User: The target is a thiamine-binding protein domain-containing protein from Hyphomicrobiales.

Target sequence: MRVSADLCIVPMGVGPSVSPYVREIKGIIESSGLTATMHPNGTNIEGELSEICALAERCEARLAELGVQRTFFTLIFSTRRDKDQSMADKLAAVS

Starting nanobody, numbered sequentially along its chain: DVQLQASGGGSVQAGGSLRLSCVASQNIEDAFFLGWYRQVPGSQRERVALIYNGEPEYAGSVEGRFTISRDNAKNSIYLQMNNLKPEDSAVYYCRALLPLWYWGQGTQVTVSS

Modelled complex:
């Protein structure tokens, strides 16, 4: 199921600079090839929900590897099923 | 860097079976996401099957006919495709989150009536 999601991951208790952690998260997001727009309150991502969930779990695990002991973590998404569309129908519509 | 090598494509008559393989150049045991996608010319890649959080998920068009699996000892991901239909004809790609996202090269599957 494809969704538009807003992902916010905030490392906590890491001292005055969060930039190294943000850089790591950005690299994981960028490698996905998903349509992503970073903004001050998080990152808007479009993709399959399972891809976005896997991405979010990978990001959390990376912060843990870097010694982050606490995170504030939100994933907000909405779905739309008011018309039946297959992935093939959506792909054909944009060709 | 991580490489994914997909193979096992070919030509088969409708109702037939094929097994696709994808070999990773590094360990896949801790992968956060493993999957198979397919692409018909002129279209974007579409999800066929994936493994996330230990559970397989399938596109509705292939559920009950296709099975995704993994062999961590061989760093391999498989797609068993049964009861193939002409609409299953496509280039198939494997995908993984290891530790970044990667795509394999495609392998062609052609199903004739």
């Amino acid at each position: 199921m494809r969704v538009s999601a807003d992902l916010c991951i905030v490392p906590m208790g890491v001292g005055p600079s969060v930039s190294p952690y943000v850089r790591e998260i950005k690299g994981i997001i960028e490698s996905s090839g998903l349509t992503a727009t970073m903004h001050p309150n998080g990152t808007n991502i479009e993709g399959e929900l399972s891809e976005i969930c896997a991405l979010a779990e990978r990001c959390e695990a990376r912060l843990a590897e870097l010694g982050v002991q606490r995170t504030f973590f939100t994933l907000i998404f909405s779905t739309r099923r008011d018309k039946d569309q297959s992935m093939a129908d959506k792909l054909a519509a944009v060709s | 860097d991580v490489q994914l090598q997909a193979s096992g494509g070919g030509s088969v008559q409708a109702g037939g079976s094929l097994r696709l393989s994808c070999v990773a150049s590094q360990n896949i045991e801790d992968a956060f996401f493993l999957g198979w996608y397919r692409q018909v010319p002129g279209s974007q890649r579409e999800r066929v099957a994936l493994i996330y959080n230990g559970e397989p998920e399938y596109a509705g068009s292939v559920e009950g006919r296709f099975t995704i699996s993994r062999d961590n000892a061989k760093n391999s991901i498989y797609l068993q495709m049964n009861n193939l239909k002409p609409e299953d004809s496509a280039v198939y790609y494997c995908r993984a989150l290891l530790p970044l996202w990667y795509w394999g090269q495609g392998t062609q599957v052609t199903v004739s009536s």

All structures and binding effects here come from computation, not measurement.

What happens with Asp30→Asn and Phe33→Tyr in the nanobody's CDR1?

Reply: Asp30 has no steady target contact, while Phe33 rests against the target's Ser50, Glu51 and Ala54. The mutant is predicted to weaken binding, so the starting design remains the current lead. No reliable binding pose emerges; the added tyrosine hydroxyl may fit poorly against that helix.

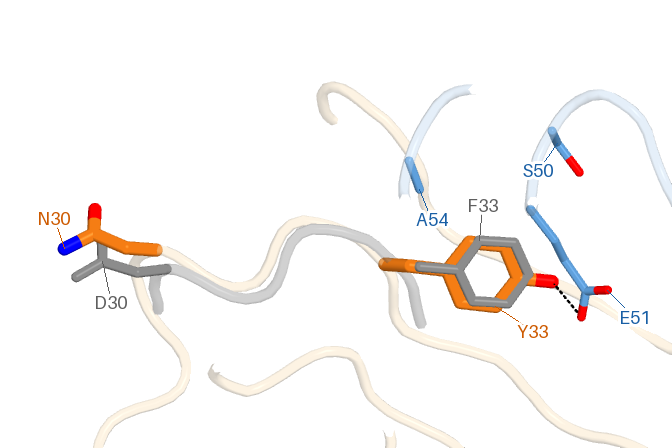
Phe33→Tyr and Asp30→Asn, with old side chains gray, new ones orange, and target Ser50, Glu51 and Ala54 blue. The close-ups each come from a single predicted structure, whose polar contacts are dashed; some don't hold up in repeat predictions, and the text doesn't count them.

User: What about Phe32→Glu with Leu100→Tyr?

Reply: Phe32 in CDR1 covers target Glu57, Arg58 and Ala61, and Leu100 in CDR3 meets target Ile28 and Ser31. This pair is predicted to be deleterious. Its placement is uncertain, but glutamate gives up aromatic packing and could repel target Glu57.

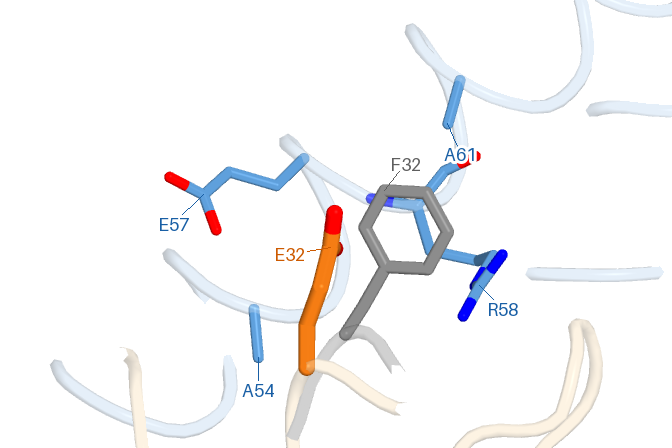
Phe32→Glu beside target Ala54, Glu57, Arg58 and Ala61.

User: And Phe33→Tyr with Pro56→Leu?

Reply: Phe33 touches target Ser50, Glu51 and Ala54, whereas Pro56 in CDR2 makes no lasting contact. The mutations are predicted to weaken binding, and no dependable pose results. Tyr33 now appears in two poorer mutants, which casts suspicion on it without isolating it.

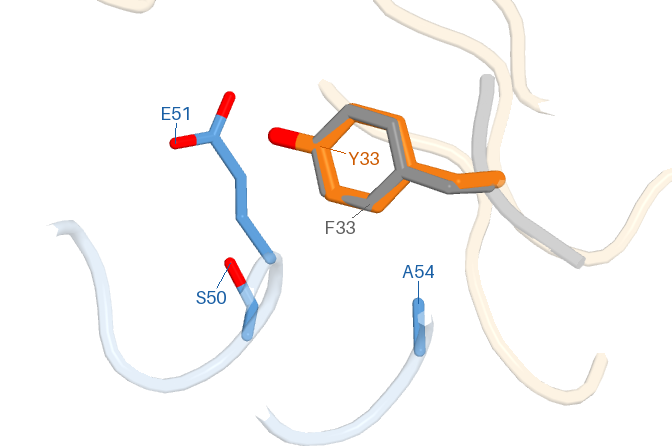
Phe33→Tyr with target Ser50, Glu51 and Ala54.

User: How do Phe33→Lys and Leu50→Tyr fare?

Reply: Phe33 and CDR2's Leu50 both lean on target Ser50, with Phe33 also reaching Glu51 and Ala54. The combination is predicted to be deleterious. The new contacts are unresolved, though partly burying a charge and enlarging its neighbor could disturb this patch.

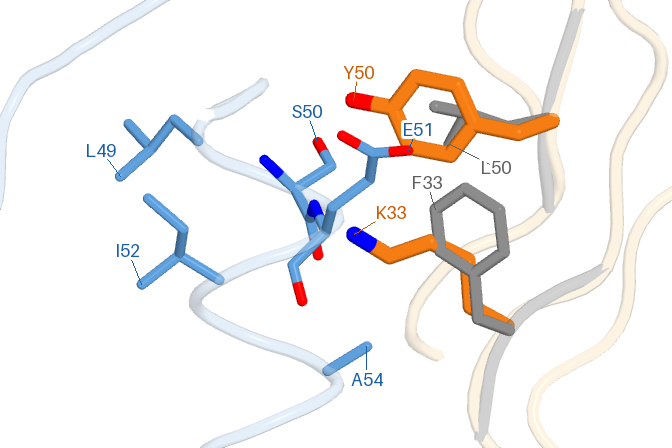
Phe33→Lys and Leu50→Tyr, laid onto the earlier pose near target Ser50, Glu51 and Ala54.

User: What do Phe32→Tyr and Leu97→Ala do?

Reply: Phe32 lies over target Glu57, Arg58 and Ala61, and CDR3's Leu97 against target Ala54 and Arg58. Together the mutations are predicted to weaken binding. The mutant cannot be placed reliably; alanine may be too short to fill leucine's space.

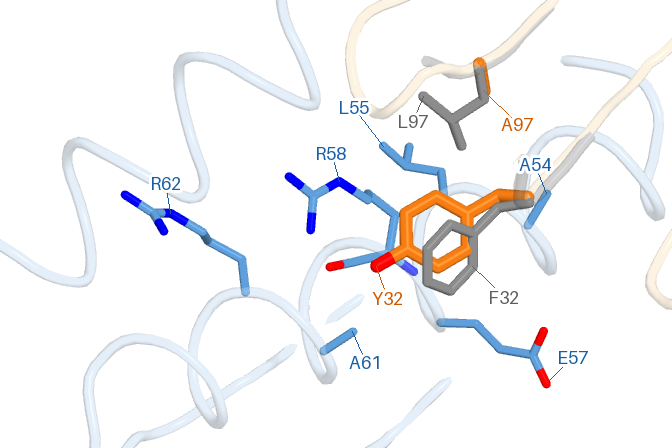
Phe32→Tyr and Leu97→Ala, overlaid on the earlier pose by target Ala54, Glu57, Arg58 and Ala61.

User: Suppose Phe32→Tyr comes with Leu100→Gly?

Reply: Phe32 contacts the target helix around Arg58, while Leu100 contacts another at Ile28 and Ser31. This mutant is also predicted to be deleterious, with no clear binding arrangement. Glycine removes a hydrophobic side chain and may loosen CDR3, although Tyr32 could contribute too.

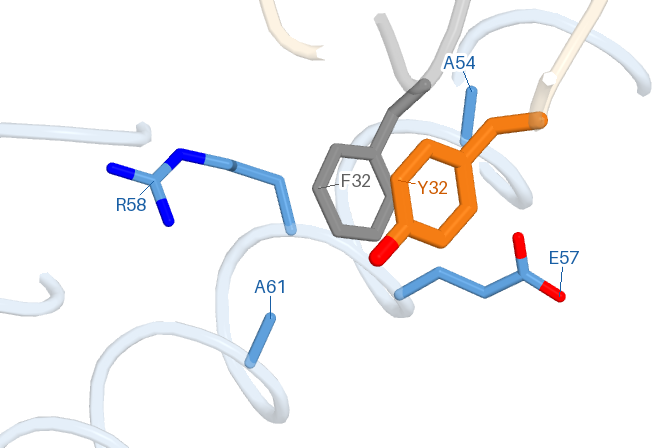
Phe32→Tyr near target Ala54, Glu57, Arg58 and Ala61.

User: What about Phe32→Arg and Arg95→Lys?

Reply: Phe32 sits on target Glu57, Arg58 and Ala61. Arg95 in CDR3 forms a salt bridge with target Glu51 and hydrogen-bonds to the backbone of target Ser32. Replacing both is predicted to weaken binding. The pose is uncertain, but Arg32 might repel target Arg58, and lysine might not reproduce arginine's bonding geometry.

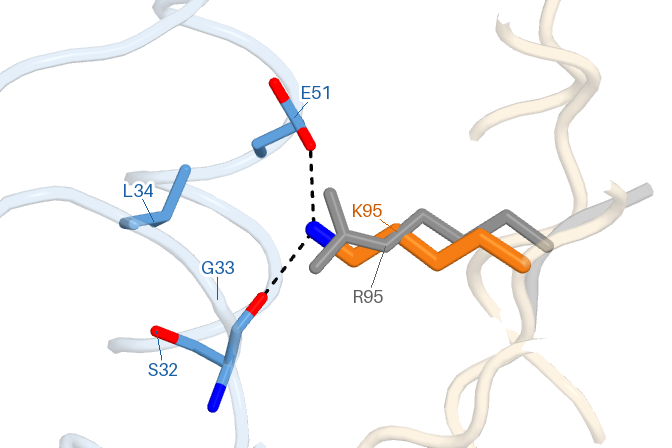
Arg95→Lys with target Ser32, Gly33, Leu34 and Glu51.

User: And Tyr52→Val plus Leu100→Val?

Reply: Tyr52 in CDR2 covers target Cys53, Ala54 and Glu57, hydrogen-bonding to the last, and Leu100 touches target Ile28 and Ser31. The two valines are predicted to be deleterious. No trustworthy pose is available, but both shorten the reach toward the target, and Val52 has no hydroxyl to offer.

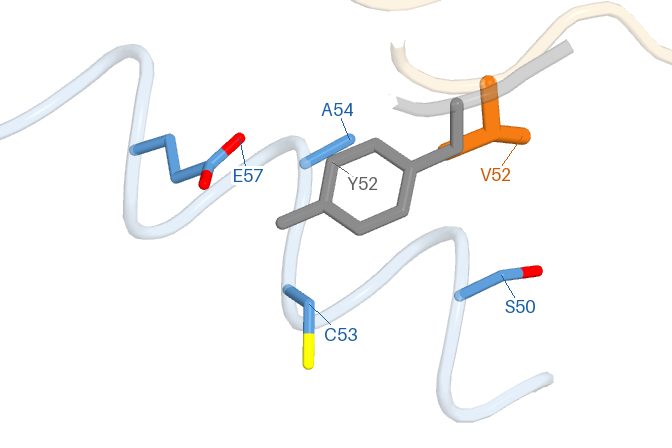
Tyr52→Val beside target Ser50, Cys53, Ala54 and Glu57.

User: What happens with Glu55→Asp and Pro99→Arg?

Reply: Glu55 in CDR2 has no persistent contact, and the backbone of Pro99 in CDR3 hydrogen-bonds to target Arg58. This mutant is predicted to strengthen binding greatly and becomes the current lead, carrying both mutations forward. Asp55 still makes no steady contact and Arg99 keeps the same backbone bond, so the contacts do not explain the gain. Removing proline's constraint may let the loop settle better.

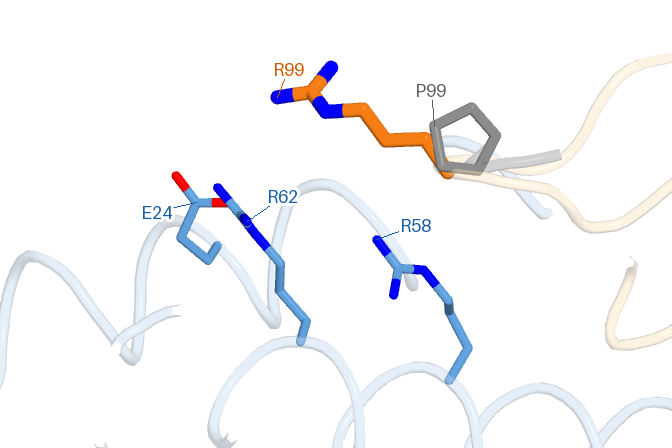
Pro99→Arg with target Glu24, Arg58 and Arg62.

User: How about Asp30→Asn and Pro56→Leu on that design?

Reply: Neither original residue consistently touches the target. The pair is predicted to be deleterious relative to the current lead. Neither replacement gains a contact, so the cause may be indirect, such as altered loop shape.

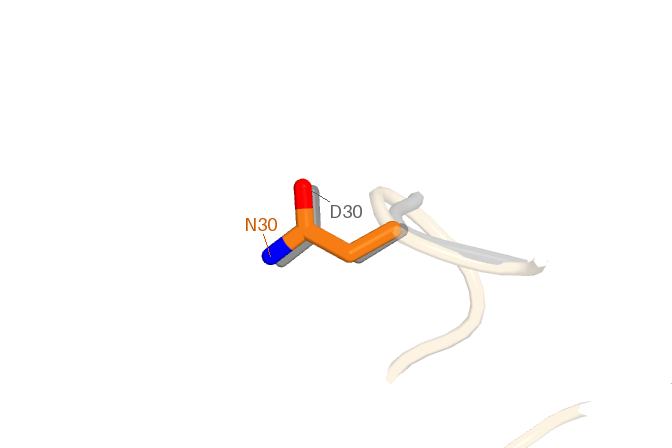
Asp30→Asn, with no target residue close enough to draw.

User: What about Tyr52→Leu and Glu57→Leu, both in CDR2?

Reply: In the current lead, Tyr52 contacts target Ser50, Cys53 and Ala54, and both touches and hydrogen-bonds to target Glu57. The nanobody's own Glu57 hydrogen-bonds to target Ser50. These mutations are predicted to weaken binding sharply. The pose becomes unreliable, plausibly because leucine side chains can make neither hydrogen bond.

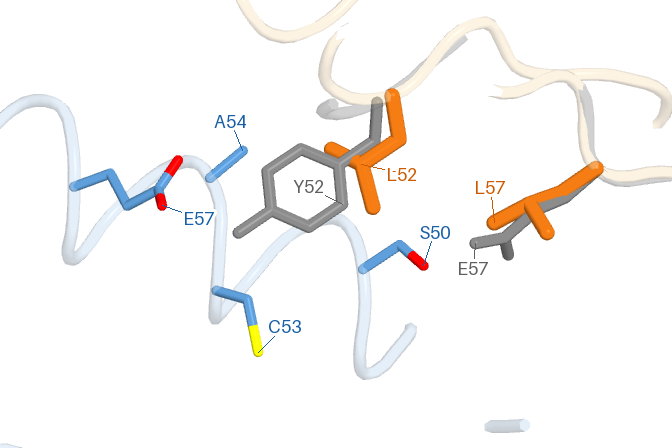
Tyr52→Leu and Glu57→Leu, laid onto the earlier pose with target Ser50, Cys53, Ala54 and Glu57.

User: And Pro56→Leu with Arg99→Pro?

Reply: Pro56 lacks a steady contact, while Arg99 bonds through its backbone to target Arg58. The mutant is predicted to be strongly deleterious and has no convincing pose. Leu56 costs less when paired with Asn30, which suggests that restoring Pro99 does much of the damage.

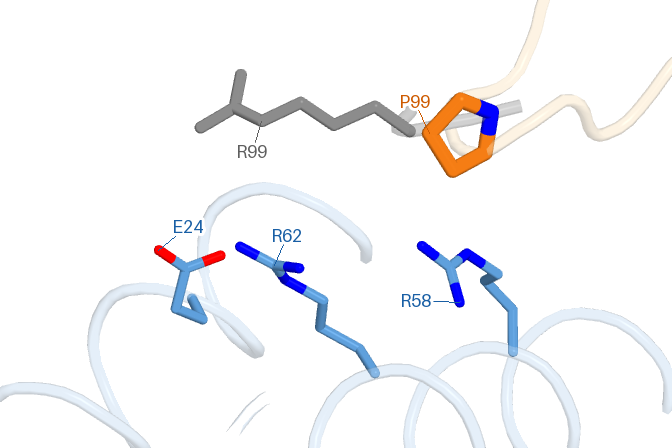
Arg99→Pro near target Glu24, Arg58 and Arg62.

User: What do Phe32→Gln and Leu100→His do?

Reply: Phe32 still covers target Glu57, Arg58 and Ala61, and Leu100 meets target Ile28 and Ser31. The substitutions are predicted to weaken binding substantially. New contacts cannot be assigned, but making both hydrophobic residues more polar probably erodes packing on both helices.

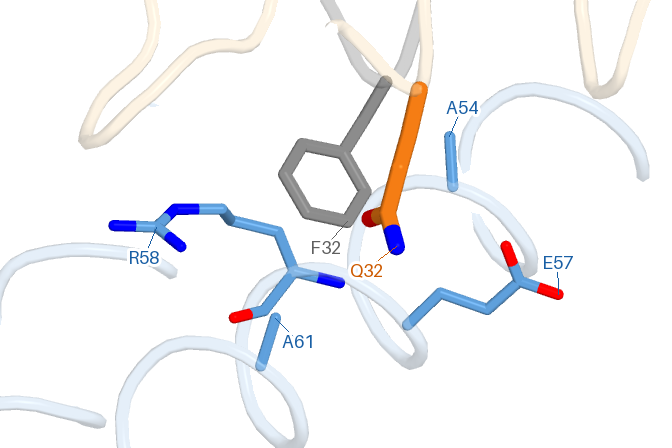
Phe32→Gln beside target Ala54, Glu57, Arg58 and Ala61.

User: How do Arg95→Asn and Leu100→Phe fare?

Reply: Arg95 links to target Glu51 and the Ser32 backbone, while Leu100 rests on target Ile28 and Ser31. This pair is predicted to be beneficial, and both mutations join the current lead. Asn95 has no steady contact, Phe100 lies against target Gly27 and Ile28, and nanobody Trp103 gains a hydrogen bond to the target's Ser31 backbone. Nanobody Phe33 loses contact with target Ser50, as does Trp101 with target Glu51 and Leu55. A flat ring may suit the space over glycine well enough to offset these losses and the salt bridge, but neither mutation is tested alone.

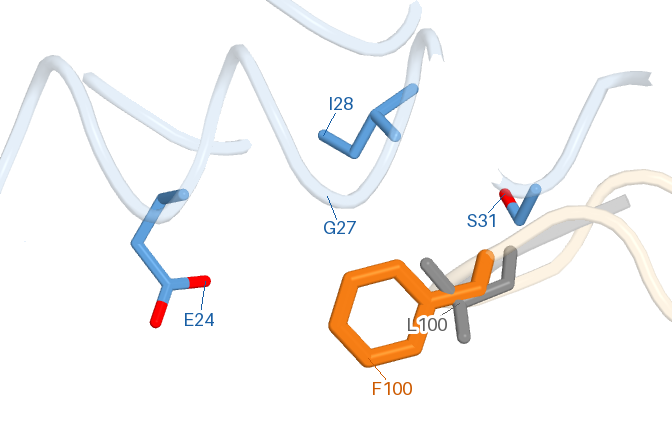
Leu100→Phe with target Glu24, Gly27, Ile28 and Ser31.

User: What about Arg99→Trp and Trp101→Thr in CDR3?

Reply: Arg99 has its backbone bond to target Arg58 but sits near the like-charged target Arg62. Trp101 presses against target Ser31 and Ser32, with its backbone bonded to Ser31. The mutant is predicted to be highly deleterious. Its pose is undetermined; threonine may leave a gap, and tryptophan at 99 may be too bulky.

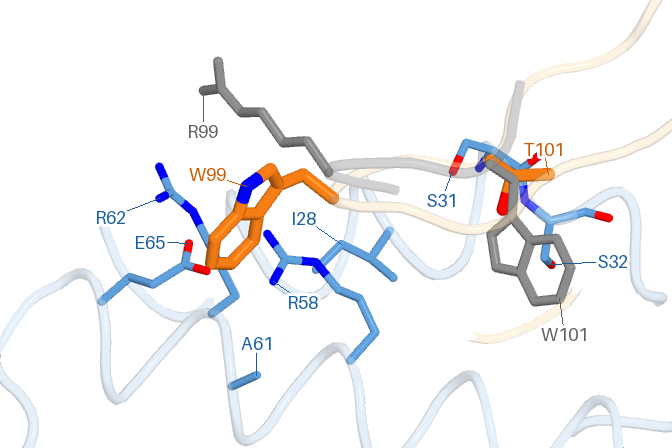
Arg99→Trp and Trp101→Thr, overlaid on the earlier pose near target Ser31, Ser32, Arg58 and Arg62.

User: And Arg99→Tyr with Trp101→Phe?

Reply: Arg99 again starts bonded to target Arg58, and Trp101 against target Ser31 and Ser32. These mutations are predicted to weaken binding. Both backbone bonds survive, Tyr99 hydrogen-bonds to target Glu24 and Arg62, and Phe101 adds contact with target Leu55. Despite some extra packing elsewhere, nanobody Tyr37 stops packing against target Glu51, and Trp103 loses its bond to target Ser31. Those losses may outweigh the gains.

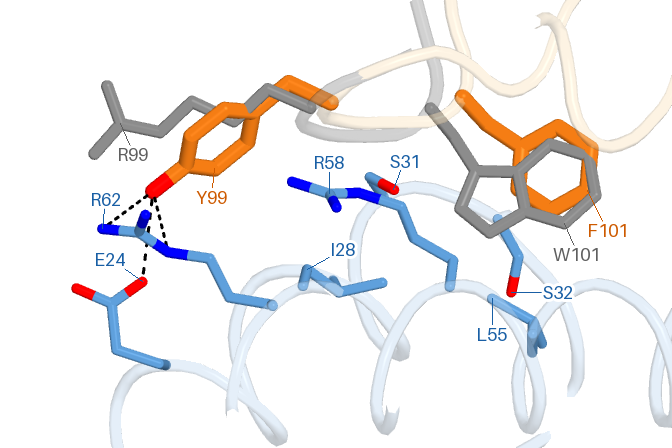
Trp101→Phe and Arg99→Tyr with target Glu24, Ser31, Ser32, Leu55, Arg58 and Arg62.

User: What happens with Leu50→Phe and Trp101→Phe?

Reply: Leu50 touches target Ser50, and Trp101 touches target Ser31 and Ser32. The combination is predicted to weaken binding severely. Both rings keep those contacts, Phe101 reaches target Leu55, and nanobody Arg47 replaces nanobody Glu57 in hydrogen-bonding to target Ser50. Trp103's bond to target Ser31 disappears in both Phe101 mutants, hinting that Trp101 helps position it.

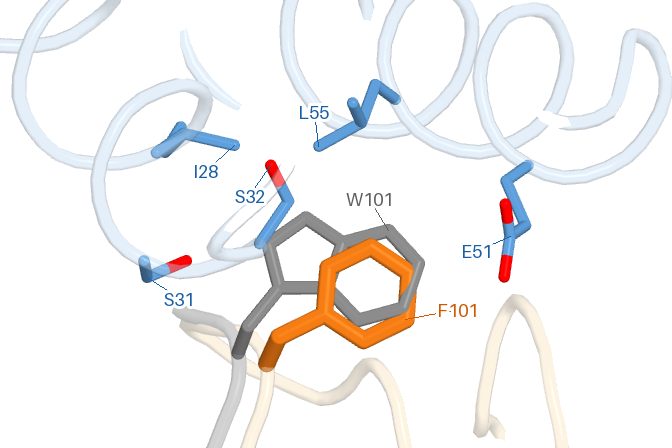
Trp101→Phe beside target Ile28, Ser31, Ser32, Glu51 and Leu55.

User: Which design is best overall?

Reply: The design carrying Glu55→Asp, Arg95→Asn, Pro99→Arg and Leu100→Phe is best, and is predicted to bind far more strongly than the start.

Final sequence: DVQLQASGGGSVQAGGSLRLSCVASQNIEDAFFLGWYRQVPGSQRERVALIYNGDPEYAGSVEGRFTISRDNAKNSIYLQMNNLKPEDSAVYYCNALLRFWYWGQGTQVTVSS

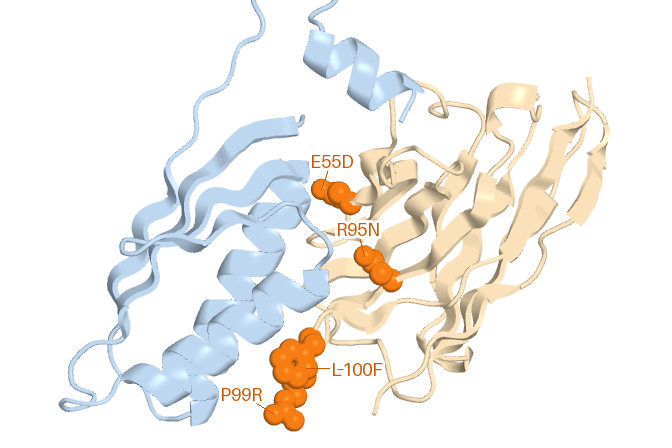
The final complex, with the target pale blue, the nanobody pale orange and the changed side chains as orange spheres.

User: What does this target want from a binder?

Reply: The predictions favor aromatic and hydrophobic packing across two target helices, although paired mutations leave individual contributions uncertain. Nanobody Phe32, Phe33, Leu50, Tyr52 and Leu97 cover the target from Ser50 to Ala61, while Phe100, Trp101 and Trp103 cover the stretch from Gly27 to Ser32.

Polar links complete the modelled interface: nanobody Tyr37, Arg47, Tyr52 and Glu57 pair with target Glu51, Glu48, Glu57 and Ser50, respectively, and the CDR3 backbone bonds to target Arg58 and Ser31. Arginine appears preferable to proline at nanobody position 99, and the salt bridge from position 95 seems dispensable alongside Phe100.

The predictions argue against making nanobody positions 32 and 33 more polar, enlarging Leu50, swapping Pro56 for leucine, or shrinking the side chains at 52, 97, 100 and 101.